Researcher: The site includes a tryptophan next to the C-terminus of the target, a TIGR02450 family Trp-rich protein from Betaproteobacteria.

The target sequence: MNRLSPKKLLLTKWTAVKPIAKQKHFLVSKVILPEPPNEKIEWVEIEAVFTKQVTQIAWRELTDSSLWLQGWK

The starting nanobody: QVQLVESGGGSVQAGGSLRLSCAASGKTSSPEAVGWFRQAPGKEREGVAALLVEEGITYYADSVKGRFTVSLDNAKNTVYLQMNSLKPEDTALYYCAAWYILLDSSGREVKKDYWGQGTQVTVSA

A model of the two together, with the target as the first chain:
């Protein structure tokens, strides 16, 4: 389990343990701010380095170390 | 501000080789990643090769693996794409790209993508 703070995820580097279609290395390209009155961050955008594809995911998915490694490995 | 300038494109017969260069100019740190993309008429732009600079990890599209090699000369801030055993289907406009973490006017880190203007590669049968 990766210990994370969603406020600090922007521009962090990630490796998918099970890559699909040359999408193995990612960066967090955006931390999505909630709509008021909600203050809880739920979503980030990740960008695949090779394809430039951007996907929105729940930031808590990155806590699962069976699926995500911190850094580009 | 970074500027990327490609060179080395041109026409070649099938089976031939070309070496593309992409020089980064301007006052820059090292890029986090660099890559080559290509676009043929009527097709979407596709990734060809990429290098994760600090990590030394490379990517290649399946259609070019074993024939193309991406490399970086840090001293010259220049990215290369060596293209061997060229095929007519490699005909495209080739772009280099570089991804940086830079500081904005408020001193915060931001991601900046830079793209070259493209260099044409034409492979005749």
């Amino acid at each position: 389990m990766n210990r994370l703070s969603p406020k600090k995820l922007l521009l962090t580097k990630w490796t998918a343990v099970k890559p699909i279609a040359k999408q193995k290395h990612f960066l967090v390209s955006k931390v999505i701010l909630p709509e008021p009155p909600n203050e809880k961050i739920e979503w980030v955008e990740i960008e695949a380095v090779f394809t430039k594809q951007v996907t929105q995911i729940a930031w808590r998915e990155l806590t699962d170390s069976s699926l995500w490694l911190q850094g580009w490995k | 501000q970074v500027q990327l300038v490609e060179s080395g494109g041109g026409s070649v017969q099938a089976g031939g080789s070309l070496r593309l260069s992409c020089a980064a100019s301007g006052k820059t740190s090292s890029p986090e990643a660099v890559g080559w993309f290509r676009q043929a008429p009527g097709k979407e732009r596709e990734g060809v090769a990429a290098l994760l600079v600090e990590e030394g990890i490379t990517y290649y599209a399946d259609s070019v693996k074993g024939r193309f090699t991406v490399s970086l000369d840090n001293a010259k801030n220049t990215v290369y794409l060596q293209m061997n055993s060229l095929k007519p289907e490699d005909t495209a406009l080739y772009y280099c790209a570089a991804w940086y973490i830079l500081l904005d006017s408020s001193g915060r880190e931001v991601k900046k993508d830079y793209w070259g203007q493209g260099t044409q590669v034409t492979v005749s049968a």

How do they meet?

Modeller: Every structure and outcome here is a prediction, with no binding measurements behind it. Numbering runs sequentially along each chain, not by an antibody scheme.

That tryptophan, Trp72, lies in a loop and touches the nanobody's Glu32 in CDR1, Leu52 and Glu55 in CDR2, and Trp99 in CDR3. CDR2 also covers target His25, Val49 and Phe50. Salt bridges link target Lys13 to Glu32 and Glu55, target Glu47 to Lys111, and target Lys52 to Asp113.

Researcher: What does the candidate Y59W/E109N/K111N do?

Modeller: Computed binding stays about level, so the start remains the current lead. Trp59 keeps tyrosine's contact with target Phe50 but loses its hydrogen bonds to His25, and Asn111 gives up the bridge to target Glu47. Position 109 stays peripheral. New contact between the nanobody's Leu52 and Phe50 may partly compensate.

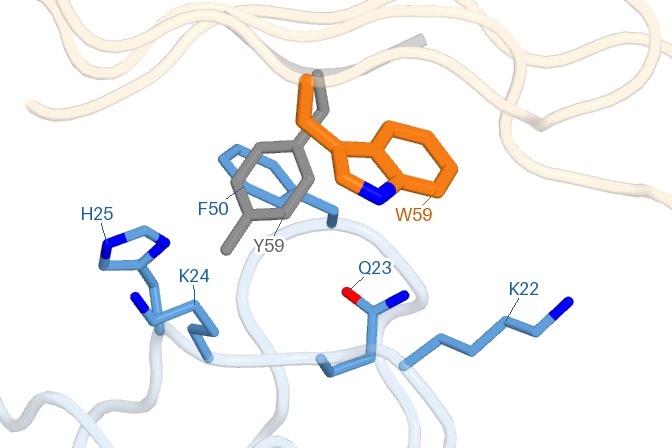
Y59W near target His25 and Phe50, with the old side chain gray, the new one orange and target residues blue. Throughout, dashed lines are the polar contacts of just the one model drawn; the discussion ignores those that don't recur across predictions.

Researcher: And E54R/W99L/R108N?

Modeller: It is a far poorer predicted binder, with no reliable placement on the target. Positions 54 and 108 had no steady contacts, whereas Trp99 lay against target Leu27 and Trp72. Losing that broad ring is a plausible cause, though the mutations aren't separated.

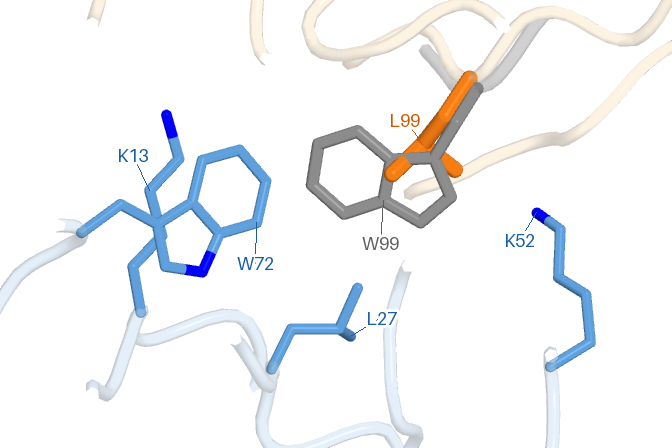
W99L laid onto the earlier pose, near target Leu27 and Trp72.

Researcher: What about A33V/I57K/W99Y?

Modeller: Computed binding goes down sharply, and the pose becomes uncertain. Tyr99 is aromatic but smaller than tryptophan, Val33 adds bulk near target Val49, and Lys57 puts a positive charge where isoleucine touched target His25 and Lys73. Any of these could contribute.

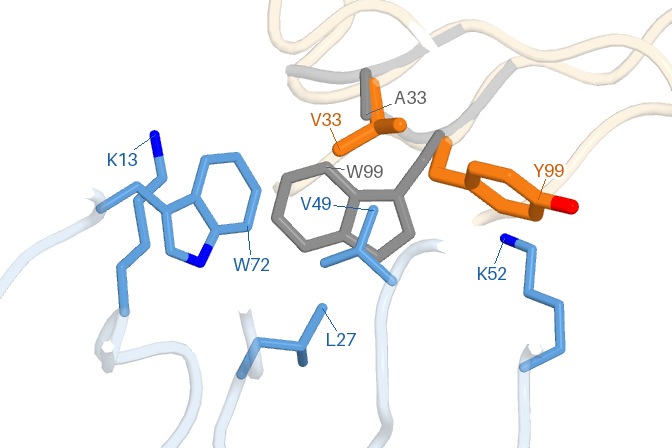
W99Y and A33V on the earlier pose, with target Leu27, Val49 and Trp72.

Researcher: How does E32Y/E109K fare?

Modeller: It is expected to enhance affinity and becomes the current lead. Tyr32 rests against target Trp72, as glutamate did, and its ring probably suits that aromatic neighbour better. The bridge from position 32 to target Lys13 goes, but the nanobody's Glu54 takes it over. Lys109 only grazes target Leu11, though it may share the credit. In this complex, the nanobody's Trp99 lies against target Lys52.

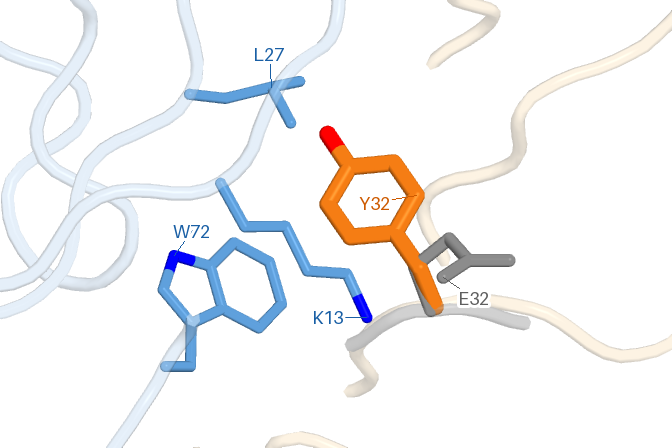
E32Y beside target Lys13, Leu27 and Trp72.

Researcher: From that lead, what about E55Y/D113Q?

Modeller: Computed binding drops steeply, leaving no dependable pose. Glu55 paired with target Lys13 while touching Trp72, and Asp113 paired with target Lys52. Neutral replacements can form neither salt bridge, which may explain the loss.

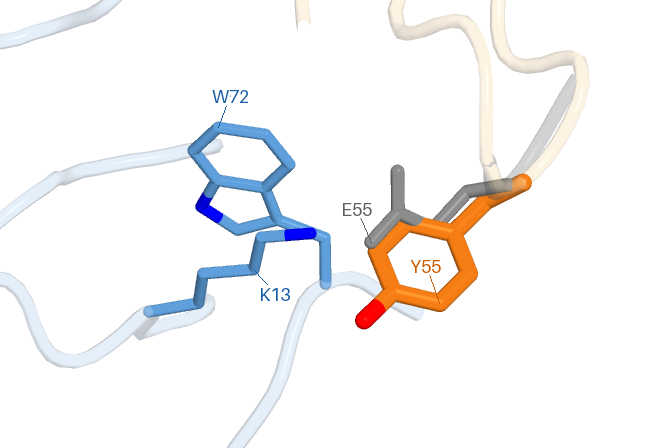
E55Y on the earlier pose, near target Lys13 and Trp72.

Researcher: And S105D/R108G/K111R?

Modeller: Predicted affinity is essentially unchanged, and the lead stands. Positions 105 and 108 have no steady contacts before or after. Arg111 preserves the bridge to target Glu47 but loses contact with Leu27, and the nanobody's Asp113 no longer pairs with target Lys52.

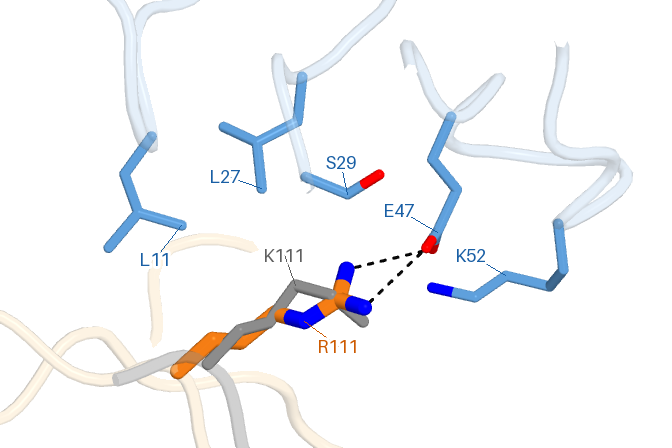
K111R among target Leu11, Leu27, Glu47 and Lys52.

Researcher: What does E54D/V110Y do?

Modeller: It is about as good a predicted binder as the lead, which stays. The shorter Asp54 loses the bridge to target Lys13, perhaps tolerably because Glu55 still supplies one. Tyr110, like valine, only brushes target Leu11.

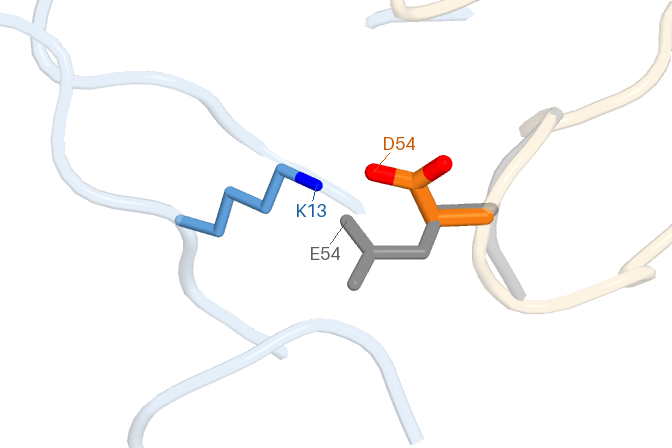
E54D near target Lys13.

Researcher: And Y32M/I57Y/Y59Q?

Modeller: Computed binding holds steady, so these aren't kept. The flexible Met32 touches target Lys13, Leu27 and Trp72, suggesting that a ring isn't required there. Tyr57 keeps target Lys73 but leaves His25 and Trp72. Gln59 retains contact with target Phe50 and trades hydrogen bonding with His25 for the backbone of Lys22. Gains and losses appear to balance.

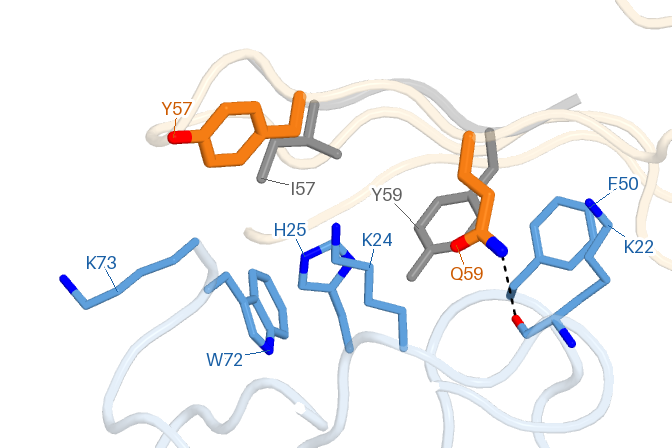
Y59Q and I57Y with target Lys22, His25, Phe50 and Lys73.

Researcher: What happens with S30R/W99L/K109E?

Modeller: The set is expected to reduce affinity greatly, and no trustworthy pose emerges. Ser30 had no steady contact and Lys109 very little. Suspicion falls again on losing Trp99, which lay against target Lys52, although the charge changes could also matter.

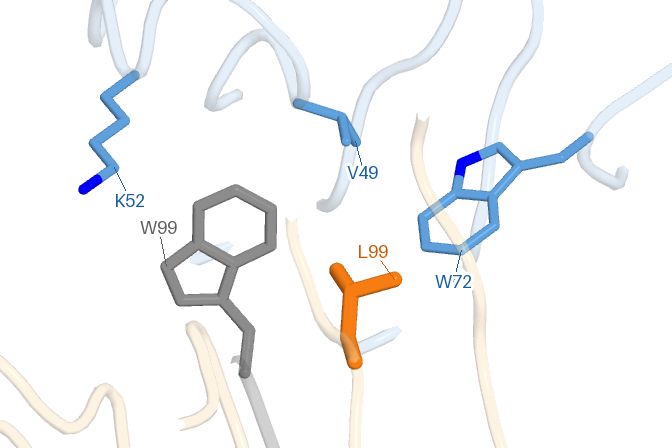
W99L near target Val49, Lys52 and Trp72.

Researcher: And I57V/Y59F/I101T?

Modeller: This is a much poorer predicted binder whose placement is unresolved. Val57 trims a side chain that touched target His25, Trp72 and Lys73. Phe59 lacks the hydroxyl available for hydrogen bonding at His25, and Thr101 makes the contact with target Leu11 smaller and more polar. The modest losses may add up.

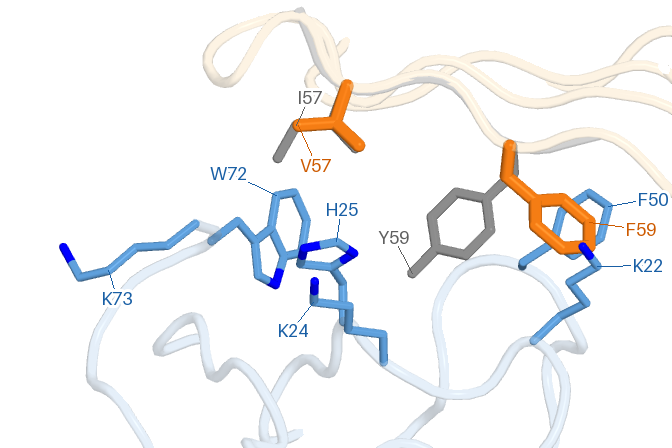
Y59F and I57V on the earlier pose, with target His25, Phe50 and Trp72.

Researcher: How about A33T/W99L/K109E?

Modeller: Computed binding goes far down, without a settled pose. Ala33 only skimmed target Val49. The other mutations recur from an earlier loss, so they are likelier causes, particularly the removal of Trp99 from beside target Lys52.

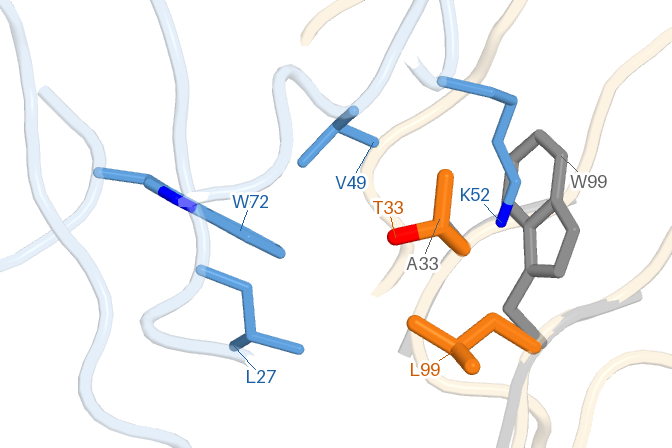
W99L and A33T on the earlier pose, near target Val49 and Lys52.

Researcher: And I57V/Y59W/D113E?

Modeller: Expected affinity hardly moves, and the lead is retained. The pose shifts, with Val57, Trp59 and the nanobody's Leu52 all meeting target Phe50. Hydrogen bonds from position 59 to target His25 disappear, and Glu113 makes no steady contact. So valine can serve at 57, and hydrophobic contact may offset lost polar bonds.

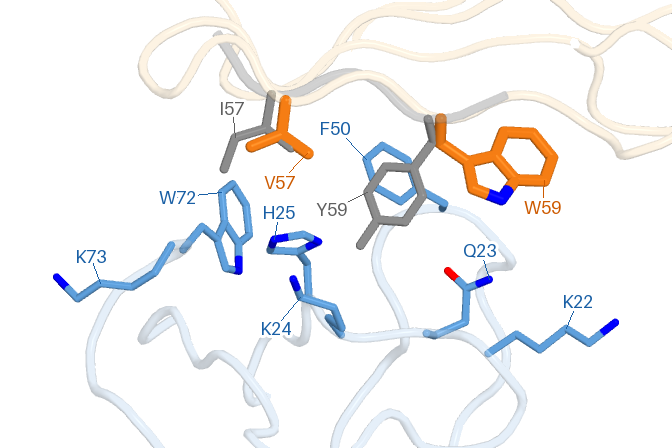
Y59W and I57V with target His25, Phe50 and Trp72.

Researcher: What does A50W/L52Y do?

Modeller: It gives a far poorer predicted binder that cannot be placed with confidence. Ala50 sat against target Phe50, and Leu52 fitted among target His25, Val49 and Trp72. Large rings probably overcrowd this close-fitting patch.

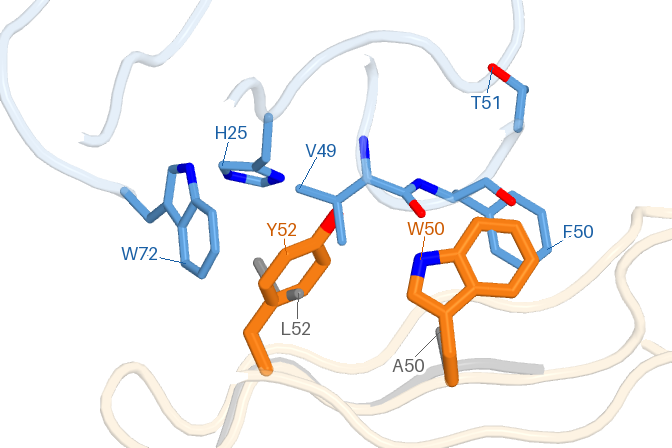
L52Y and A50W on the earlier pose, with target His25, Val49, Phe50 and Trp72.

Researcher: And L52S/I57L/D113N?

Modeller: Computed binding falls heavily, and the pose is in doubt. Serine would leave the nonpolar space by target Val49 and Trp72 underfilled. Leu57 changes the branching beside target His25, and Asn113 removes the charge facing target Lys52. That bridge has proved dispensable elsewhere, so I suspect position 52 most.

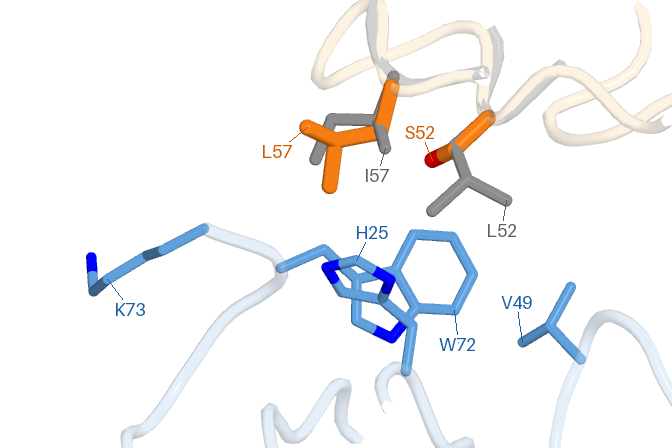
I57L and L52S on the earlier pose, near target His25, Val49 and Trp72.

Researcher: What about E55D/W99L/K111R?

Modeller: These are expected to reduce affinity severely, with no reliable pose. Arg111 has already proved able to pair with target Glu47. That points toward shortening Glu55, which reached target Lys13, or replacing Trp99, or both.

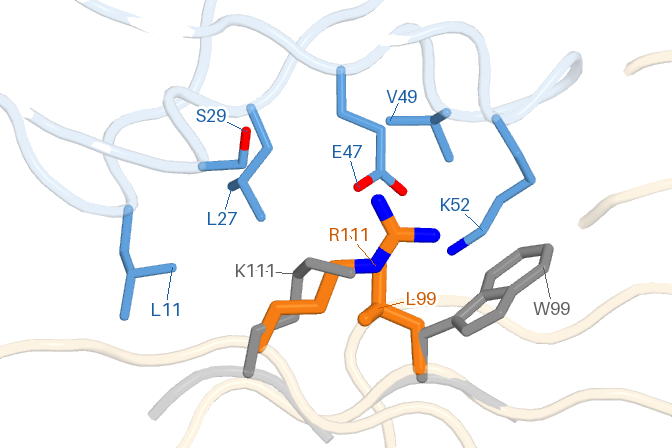
K111R and W99L on the earlier pose, with target Leu27, Glu47 and Lys52.

Researcher: And A33T/V110L/K111R?

Modeller: Computed binding goes up, and this becomes the current lead. Arg111 keeps the bridge to target Glu47 and the contact with Leu27, adds Leu11, and no longer sits close to the like charge of target Lys52. The nanobody's Tyr59 gains contact with target Val49. Thr33 only brushes target Trp72, as Leu110 does Leu11. Arginine's fit looks helpful, but it brought no gain in other company, so the credit belongs to the combination.

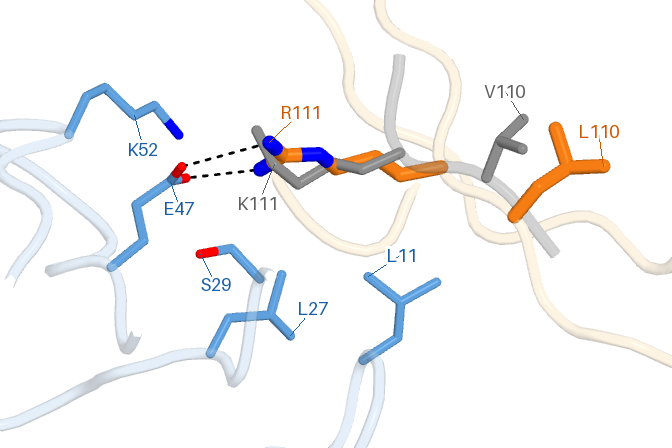
K111R and V110L with target Leu11, Leu27, Glu47 and Lys52.

Researcher: From there, what does L103R/S105Y do?

Modeller: The candidate is a much poorer predicted binder, lacking a credible pose. Neither position had steady contact with the target, so the contacts don't explain it. A changed CDR3 conformation is one possibility.

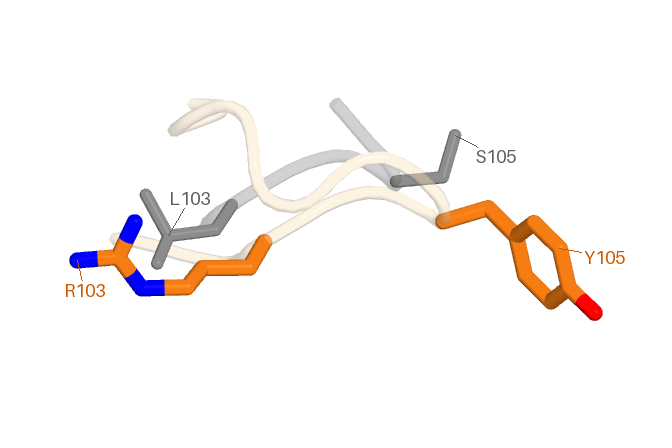
L103R and S105Y on the earlier pose, with no target residue close enough to draw.

Researcher: And Y32L/E54R/K109E?

Modeller: Computed binding goes down a long way, and placement becomes unreliable. Leu32 offers less surface than the tyrosine lying against target Leu27 and Trp72. Arg54 replaces a partner of target Lys13 with a like charge, which probably repels it. Glu109 reverses the charge of a lysine that by now rests against target Leu11.

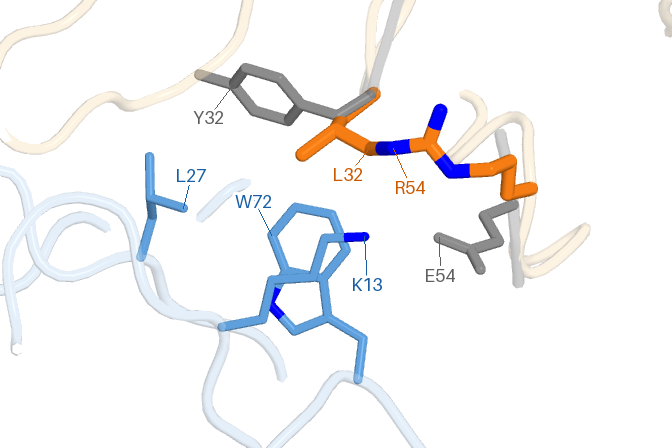
Y32L and E54R on the earlier pose, near target Lys13, Leu27 and Trp72.

Researcher: How does E55D/K109N fare?

Modeller: It is expected to reduce affinity greatly, although it keeps a defined pose. Asp55 still bridges to target Lys13 and touches Trp72. Asn109 loses most of lysine's contact with target Leu11, the nanobody's Arg111 comes near the positive target Lys52, and Tyr59 leaves target Val49. These small changes only partly explain so large a drop.

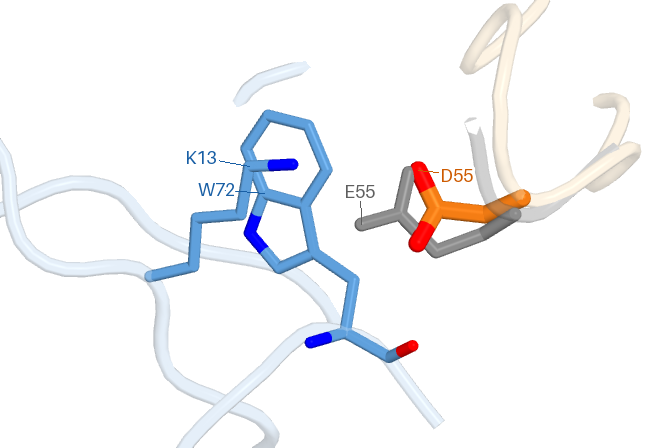
E55D beside target Lys13 and Trp72.

Researcher: Which design is best overall?

Modeller: The one carrying E32Y/A33T/E109K/V110L/K111R. It is a far better predicted binder than the start, with a confidently modelled interface.

Its sequence: QVQLVESGGGSVQAGGSLRLSCAASGKTSSPYTVGWFRQAPGKEREGVAALLVEEGITYYADSVKGRFTVSLDNAKNTVYLQMNSLKPEDTALYYCAAWYILLDSSGRKLRKDYWGQGTQVTVSA

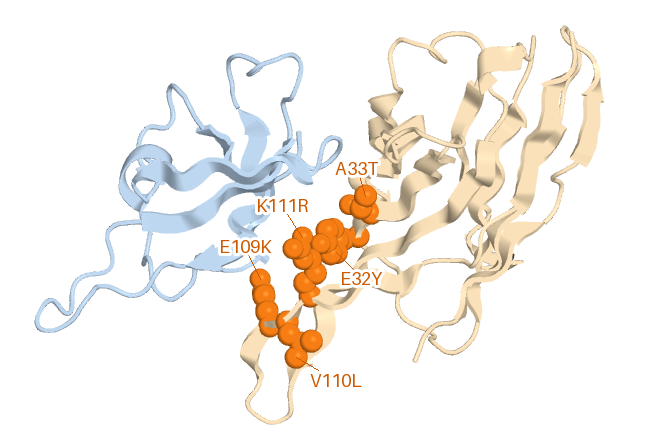
The final complex, with the target pale blue, the nanobody pale orange and side chains that differ from the start as orange spheres.

Researcher: What does this target want from a binder?

Modeller: The predictions favor close hydrophobic cover of target Trp72, Val49, Phe50 and Leu27, edged with complementary charges. On the nanobody, that means tyrosine at 32, with methionine a possible alternative, a small Ala50, a medium-sized Leu52, and Ile57. Tyr59 combines ring contact with hydrogen bonds at target His25, though tryptophan and glutamine are tolerated in some combinations. Trp99 is worth keeping, since every candidate replacing it is a far poorer predicted binder.

Target Lys13 is best met by Glu55 and Glu54. Arg111 pairs with target Glu47 while lying along Leu11 and Leu27, and Ile101 and Lys109 add cover for Leu11.

The predictions argue against large rings at 50 and 52 together, serine at 52, arginine at 54, shortening or neutralizing Glu55, and assuming that CDR3 residues without contacts are free to change. Because the mutations come in groups, each single-position preference remains an inference.